# Substitutions in a nanobody against YciH

The target is the stress response translation initiation inhibitor YciH, from a Thermoproteota archaeon.

Target sequence: MGGEFLNSGSEEDIFSIGEILESLDKEQRKIKIRSEKRKFGKDVTVIEGISEESAPEITKHLKSKLACGGTYKNGRIELQGAHKLAVKQILQSLGYPEENIILVD

Starting nanobody, numbered sequentially along the chain: DVQLVESGGGLVQPGGSLRLSCAASESISIFLYMAWYRQGPGEQRELVAVILNNGRTYYADSVKGRFTISRDNAKNMVYLLMSNLRPEDTAVYYCNRLRGDPWGQGTQVTVSS

Folding the sequences together gives this model.
């Protein structure tokens, strides 16, 4: 048995972070990010699926990172401007799995 | 960039208890997960416990029923309450995000035999 300490890809080798992440991902709601046009053609980025406990602080974080206005209301984060891809990247940096982030046209 | 500082480790007898603390430099409520890891002598770092931003928790089988992860968002703290400690729990313990930042110094837990 060569390489007894090598990672062979066995599911039992290290309590793979991937296995835990898969279990956690099955329990997480999908995050939906869409663009909307408002009056006078203004772009708004809308995010749904963030928990109500986390959403106020995440809104503050997004506004700071994107230097834009925004609010959390009625279960949705709304940001001034077209930020759909940037929001996805920021949420990934906060731990949201890419497969749970859905960009909606 | 969040900085995470672990503390609360020490020397304890088998069967004893310790509470580890993780102080964060900014709000932890924006992260989807916070986690504790550990690394024993000559061992790979392993995931020990996870807490989600909604309060749900997950544990490695080796610590289930003995360890409790918790968080205090107002204080930007994550905790690991360890009870019924065994010599096998001897390790440096690290707090981090699940998909996270560079490792901190950690805090040493030594369970004397």
């Amino acid at each position: 048995m060569g390489g007894e300490f090598l990672n062979s890809g066995s599911e039992e080798d290290i309590f793979s972070i991937g296995e835990i992440l898969e279990s956690l991902d099955k329990e997480q709601r999908k995050i939906k990010i869409r663009s909307e046009k408002r009056k006078f053609g203004k772009d708004v980025t809308v995010i749904e699926g963030i928990s109500e406990e986390s959403a106020p602080e995440i809104t503050k974080h997004l506004k700071s990172k994107l230097a834009c206005g925004g609010t959390y209301k009625n279960g949705r984060i709304e940001l001034q401007g077209a930020h759909k891809l940037a929001v996805k990247q920021i949420l990934q940096s906060l731990g949201y799995p890419e497969e749970n982030i859905i960009l909606v046209d | 960039d969040v900085q995470l500082v672990e503390s609360g480790g020490g020397l304890v007898q088998p069967g004893g208890s310790l509470r580890l603390s993780c102080a964060a430099s900014e709000s932890i409520s924006i992260f989807l997960y916070m986690a504790w890891y550990r690394q024993g002598p000559g061992e790979q770092r392993e995931l020990v416990a996870v807490i989600l931003n909604n309060g749900r928790t997950y544990y490695a089988d080796s610590v289930k029923g003995r360890f409790t992860i918790s968080r205090d968002n107002a204080k930007n703290m994550v905790y690991l309450l360890m009870s019924n400690l065994r010599p096998e729990d001897t390790a440096v313990y690290y707090c981090n995000r699940l998909r996270g930042d560079p490792w901190g110094q950690g805090t040493q837990v030594t369970v004397s035999s």

Every structure and binding effect here comes from computation, not from experiment.

## 1. L32->I

Is predicted binding better after L32->I in the binder's CDR1, or not? It's worse. Leucine packs against target Q28, G95 and Y96 and makes a backbone-to-backbone hydrogen bond with L94. Isoleucine keeps all but Q28, while binder Y58 stops packing on target E27. A side chain that branches so near the backbone may fit less well here. The starting sequence remains the working design.

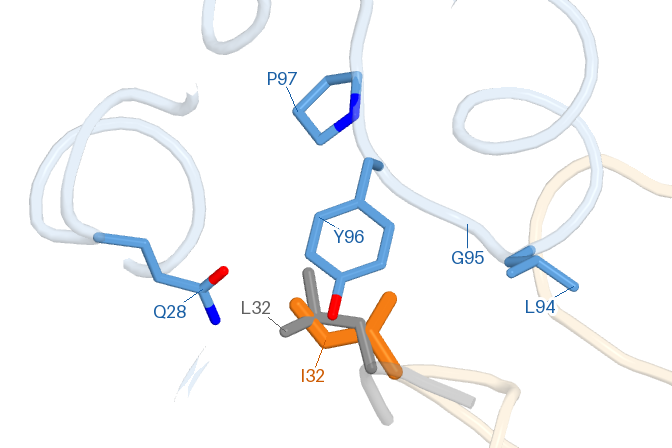
L32->I beside target Q28 and L94 to P97, with the old side chain gray, the new one orange and target residues blue. Throughout, dashed lines are the polar contacts of just the one model drawn; the discussion ignores those that don't recur across predictions.

## 2. N54->I

Assume N54->I is introduced in CDR2. Is binding predicted to drop? No, it stays about level. The asparagine has no stable contact, and isoleucine only grazes target S51 and E53. The pose shifts and a few contacts vanish, including the salt bridge from binder R56 to target E27, at no evident net cost. The substitution is not kept.

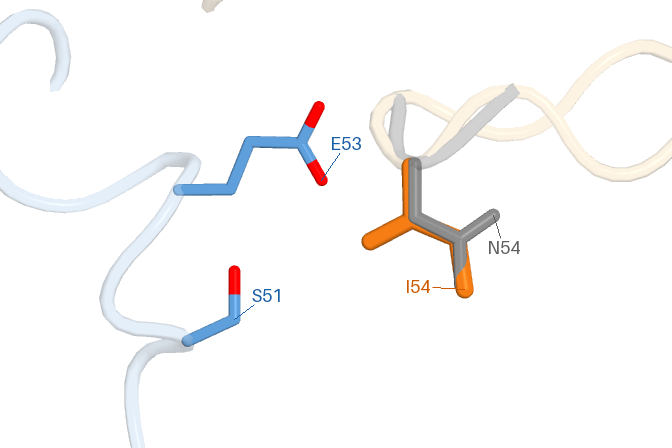
N54->I near target S51 and E53, with the old binder laid onto the new pose.

## 3. L32->F

What is L32->F likely to do to binding? Likely enhance it. Phenylalanine retains the backbone bond to target L94 and the packing on G95 and Y96, and trades Q28 for P97. Aromatic rings often sit well against proline, which may explain the gain.

The pose also moves. Binder Y33 and Y58 give up hydrogen bonds to target D25 and E27, and pack instead on the nonpolar I17 and I20, respectively. This becomes the working design.

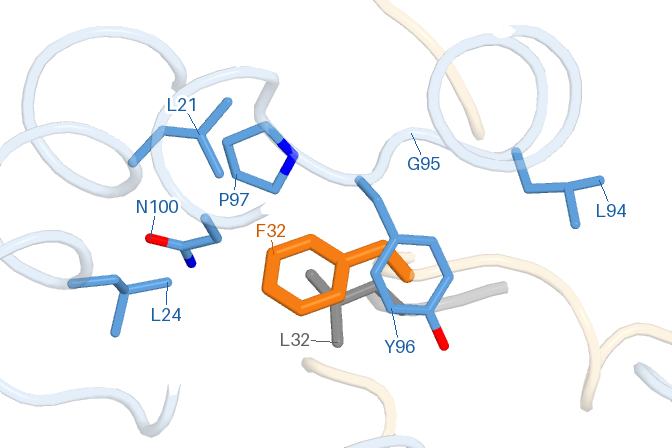
L32->F among target L21, L24, L94 to P97 and N100.

## 4. F32->M

Judge the F32->M variant: does modelled binding drop? Yes, it drops. Methionine restores the contacts leucine had, touching target Q28 and missing P97. It is hydrophobic, but a flexible chain seems a poor replacement for a broad, rigid ring. F32 stays.

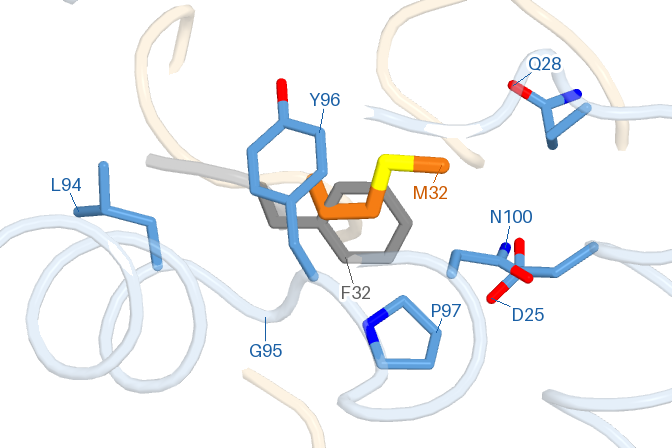
F32->M with target Q28, L94 to P97 and their neighbors.

## 5. L98->D

Is binding expected to be better after L98->D in CDR3, or not? It's expected to be worse. Leucine only brushes target Q92, S93 and G95, and aspartate brushes just the first two. So small a change in contacts says little, but a charge held near the target without a partner may be costly. The working design is unchanged.

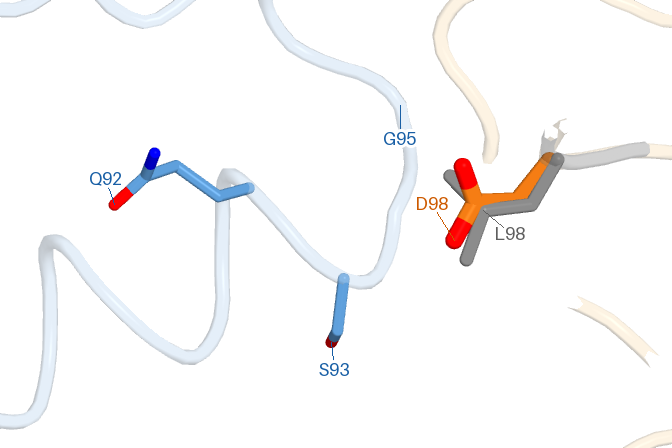
L98->D near target Q92, S93 and G95.

## 6. I30->A

Suppose CDR1 carries I30->A. Is binding predicted to fall? Yes, steeply. Isoleucine nestles among target E57, I58, H61 and L94, whereas alanine reaches only H61 and L94. Next door, binder S29 loses its backbone hydrogen bond to target S54, though it now touches E57. A lone methyl group probably leaves this pocket underfilled, so I30 is retained.

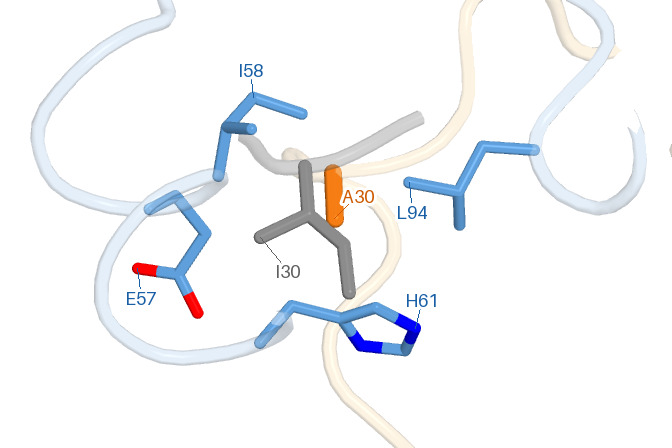
I30->A among target E57, I58, H61 and L94.

## 7. N53->R

What is N53->R in CDR2 likely to do to binding? Likely diminish it greatly. Asparagine hydrogen-bonds to target Y96. With arginine, the complex cannot be modelled with confidence, so its contacts are unknown. The long, charged side chain may not fit where a short polar one does, but that is conjecture. N53 stays.

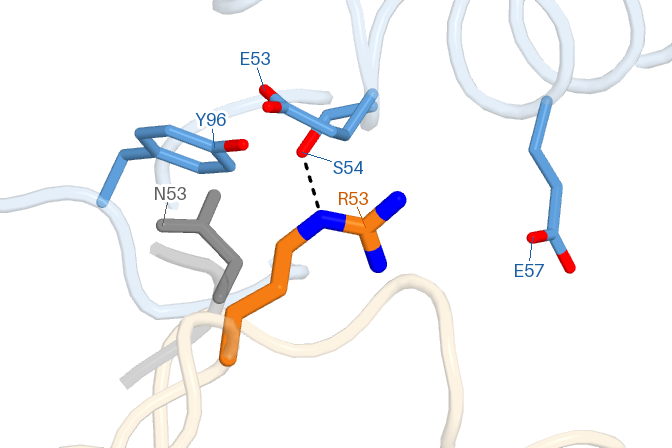
N53->R with target E53, S54, E57 and Y96.

## 8. R97->F

Judge R97->F in CDR3: does computed binding drop? No, it climbs. Arginine just skims target S93, while phenylalanine skims S93, L94 and G95. Binder S27 also begins to pack on target E57. These light contacts explain little, though an uncharged ring may suit the area around L94 better than a charge does. F97 joins F32 in the working design.

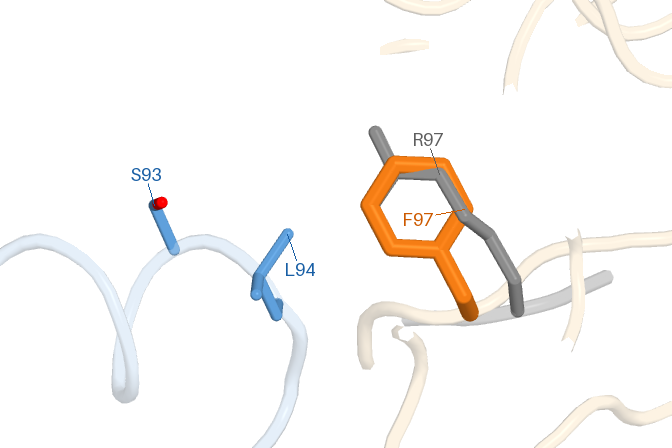
R97->F beside target S93 and L94.

## 9. F31->Y

Is predicted binding better after F31->Y in CDR1, or not? No, it's worse. Both rings pack on target L94, and binder L98 even gains contact with that leucine, so the contacts don't account for the loss. The added hydroxyl finds no hydrogen-bond partner on the target and may be awkward to bury. F31 is kept.

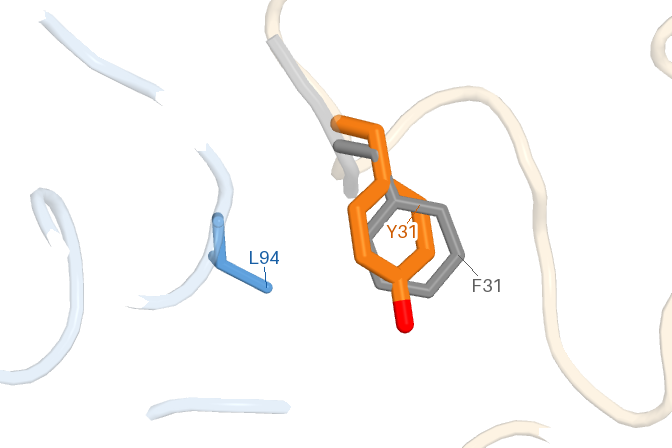
F31->Y against target L94.

## 10. F32->Y

Assume F32->Y is introduced. Is binding predicted to drop? No, it holds roughly level. In the working design, F32 now packs on target L21 and L24 as well as G95, Y96 and P97. Tyrosine loses the two leucines but hydrogen-bonds to D25 and N100. As the pose shifts, binder V50 also leaves target I17 and I20. The new polar bonds appear to offset the lost packing, and F32 remains.

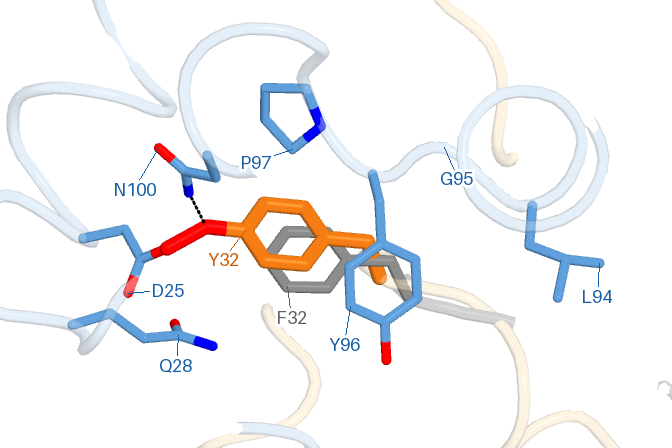
F32->Y with target D25, L94 to P97 and N100.

## 11. I30->Y

What is I30->Y likely to do to binding? Likely weaken it sharply. Tyrosine still touches target E57, H61 and L94 but, like alanine, misses I58. Binder S27 loses target E57, and a new salt bridge between binder R99 and target E99 does not compensate. With both a smaller and a larger residue faring badly, the pocket seems to need isoleucine's size and shape. I30 stays.

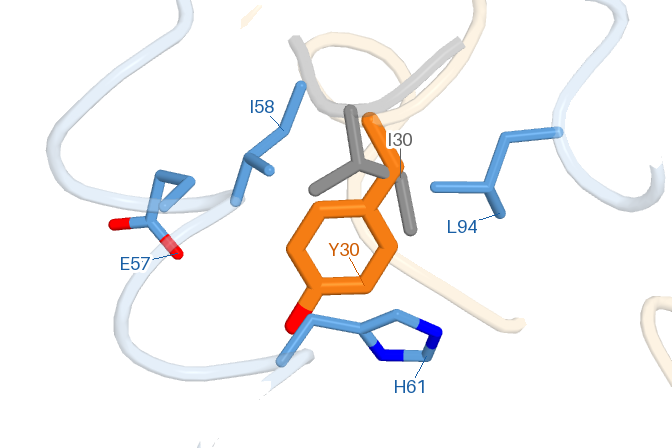
I30->Y among target E57, I58, H61 and L94.

## 12. L52->S

Judge the CDR2 variant L52->S: does modelled binding drop? Yes, and by a lot. Leucine packs on target L24, while the small, polar serine makes no lasting contact. The pose shifts, parting binder F32 from target L21 and binder V50 from target I20. The leucine pair probably helps seat the nanobody along this hydrophobic helix face. The substitution is discarded.

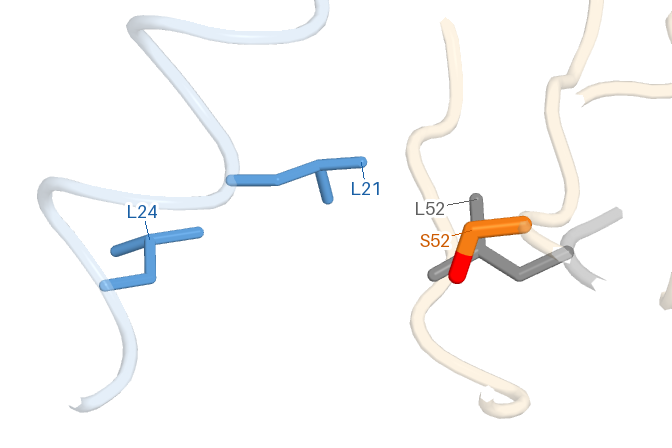
L52->S near target L21 and L24.

## 13. L98->G

Is binding expected to be better after L98->G, or not? Not better, but about the same. Leucine's light touch on target Q92, S93 and G95 becomes an equally light one on S93, L94 and G95. The pose moves and binder R99 leaves target I17. Leucine seems to contribute little here, which suggests that aspartate's earlier cost comes from the group it adds. L98 is left in place.

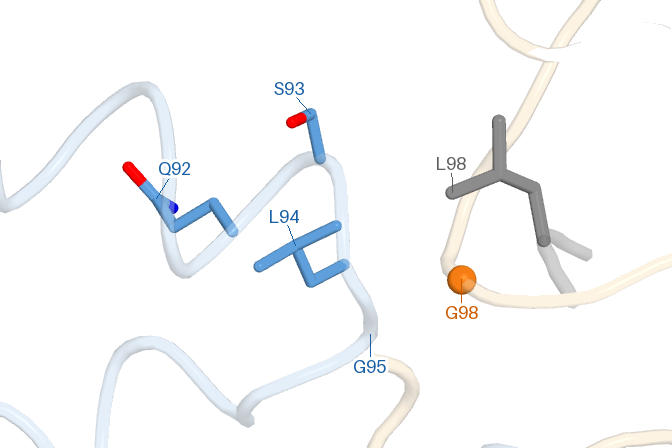
L98->G near target Q92 to G95.

## 14. F32->W

Suppose F32->W is made. Is binding predicted to fall? No, it stays much the same. Tryptophan keeps the backbone bond to target L94 and the packing on G95, Y96 and P97. In a shifted pose it gives up L21 and L24, but hydrogen-bonds to D25 and touches Q28 and N100. The site appears to accept any of the three rings that reach P97. The working design keeps F32.

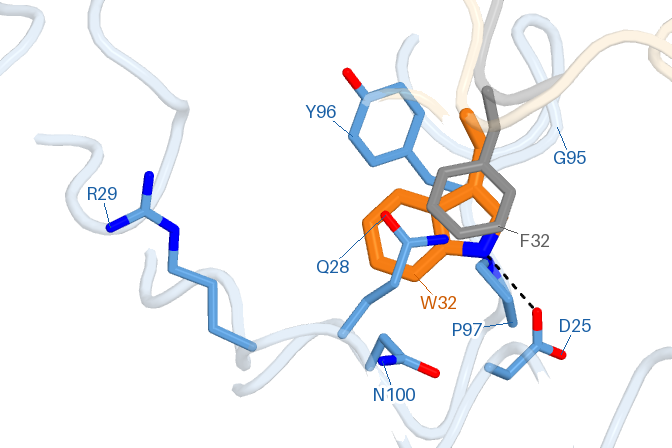
F32->W with target D25, Q28, G95 to P97 and N100.

## 15. L98->I

What is L98->I likely to do to binding? Likely strengthen it. Where leucine only glances off target Q92, S93 and G95, isoleucine packs properly against S93. Branching nearer the backbone may put its bulk where the target can meet it, turning a largely idle position into a useful one. I98 enters the working design.

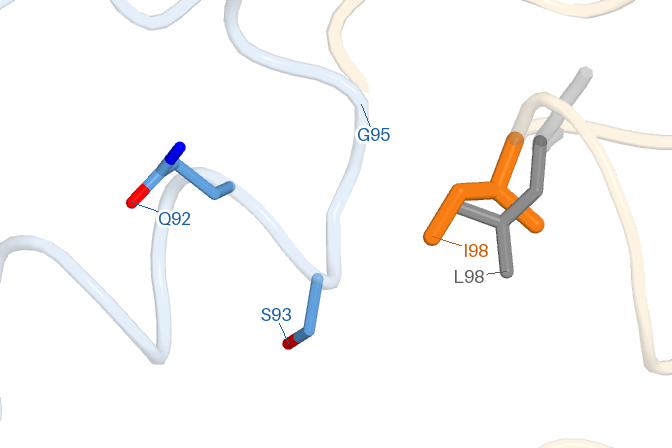
L98->I beside target Q92, S93 and G95.

## 16. Y33->L

Judge Y33->L in CDR1: does computed binding drop? Yes, heavily. Tyrosine spans target I17 and L21, while leucine reaches only I17. Binder I98 also loses its packing on target S93. The ring probably both covers the helix face and supports CDR3, which the shorter side chain cannot do. Y33 is retained.

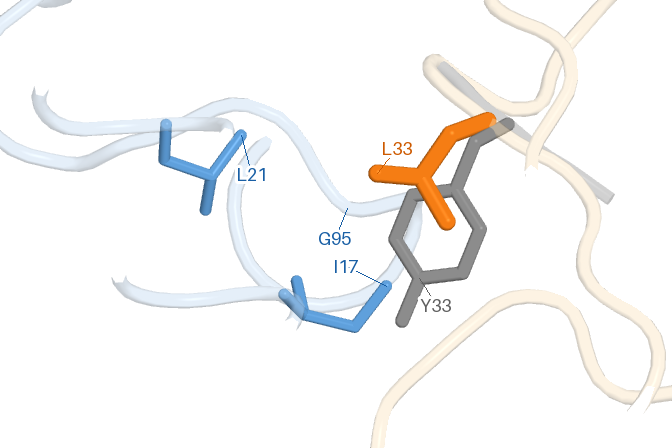
Y33->L with target I17, L21 and G95.

## 17. F32->A

Is predicted binding better after F32->A, or not? It's worse. The backbone bond to target L94 and the contacts with G95 and Y96 survive, but L21, L24 and P97 are out of reach. Binder V50 also loses target I17 and I20. Since every residue tried at 32 keeps the backbone bond, the advantage seems to lie in the ring. F32 stays.

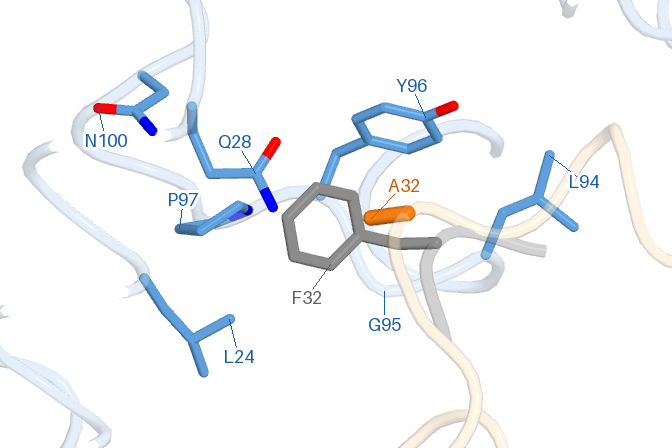
F32->A with target L24, Q28, L94 to P97 and N100.

## What the target favors

The best design carries L32->F + R97->F + L98->I and is predicted to bind far better than the start, with a confidently modelled interface.

Final sequence: DVQLVESGGGLVQPGGSLRLSCAASESISIFFYMAWYRQGPGEQRELVAVILNNGRTYYADSVKGRFTISRDNAKNMVYLLMSNLRPEDTAVYYCNFIRGDPWGQGTQVTVSS

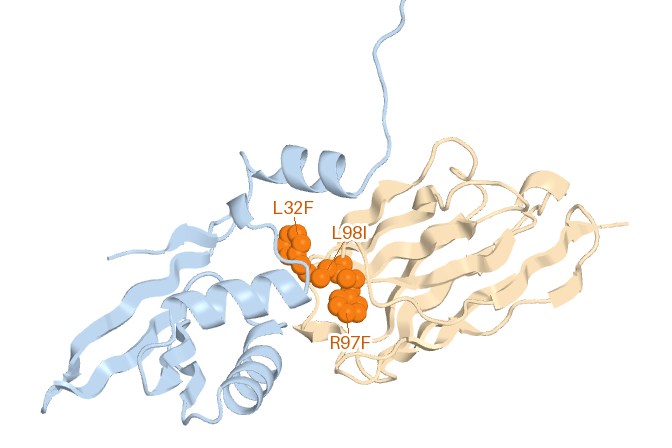
The final complex, with the target pale blue, the binder pale orange and the side chains that differ from the start as orange spheres.

The predictions favor a largely hydrophobic grip, centered on CDR1. Binder position 30 does best with isoleucine, fitted among target E57, I58, H61 and L94, and 31 with phenylalanine against L94. Position 32 calls for an aromatic ring over target G95, Y96 and P97, with F, Y and W about equal.

Along the target's I17 to L24 helix, the models favor tyrosine at binder 33 and leucine at 52. Nearby, the short, polar N53 supplies a hydrogen bond to target Y96. In CDR3, they prefer uncharged packing: F97 on target L94 and I98 on target S93.

The predictions argue against shrinking binder 30, 32, 33 or 52, placing tyrosine at 30 or 31, and putting arginine at 53 or 97 or aspartate at 98. Added hydrophobicity at 54, where the side chain hardly meets the target, brings no expected gain.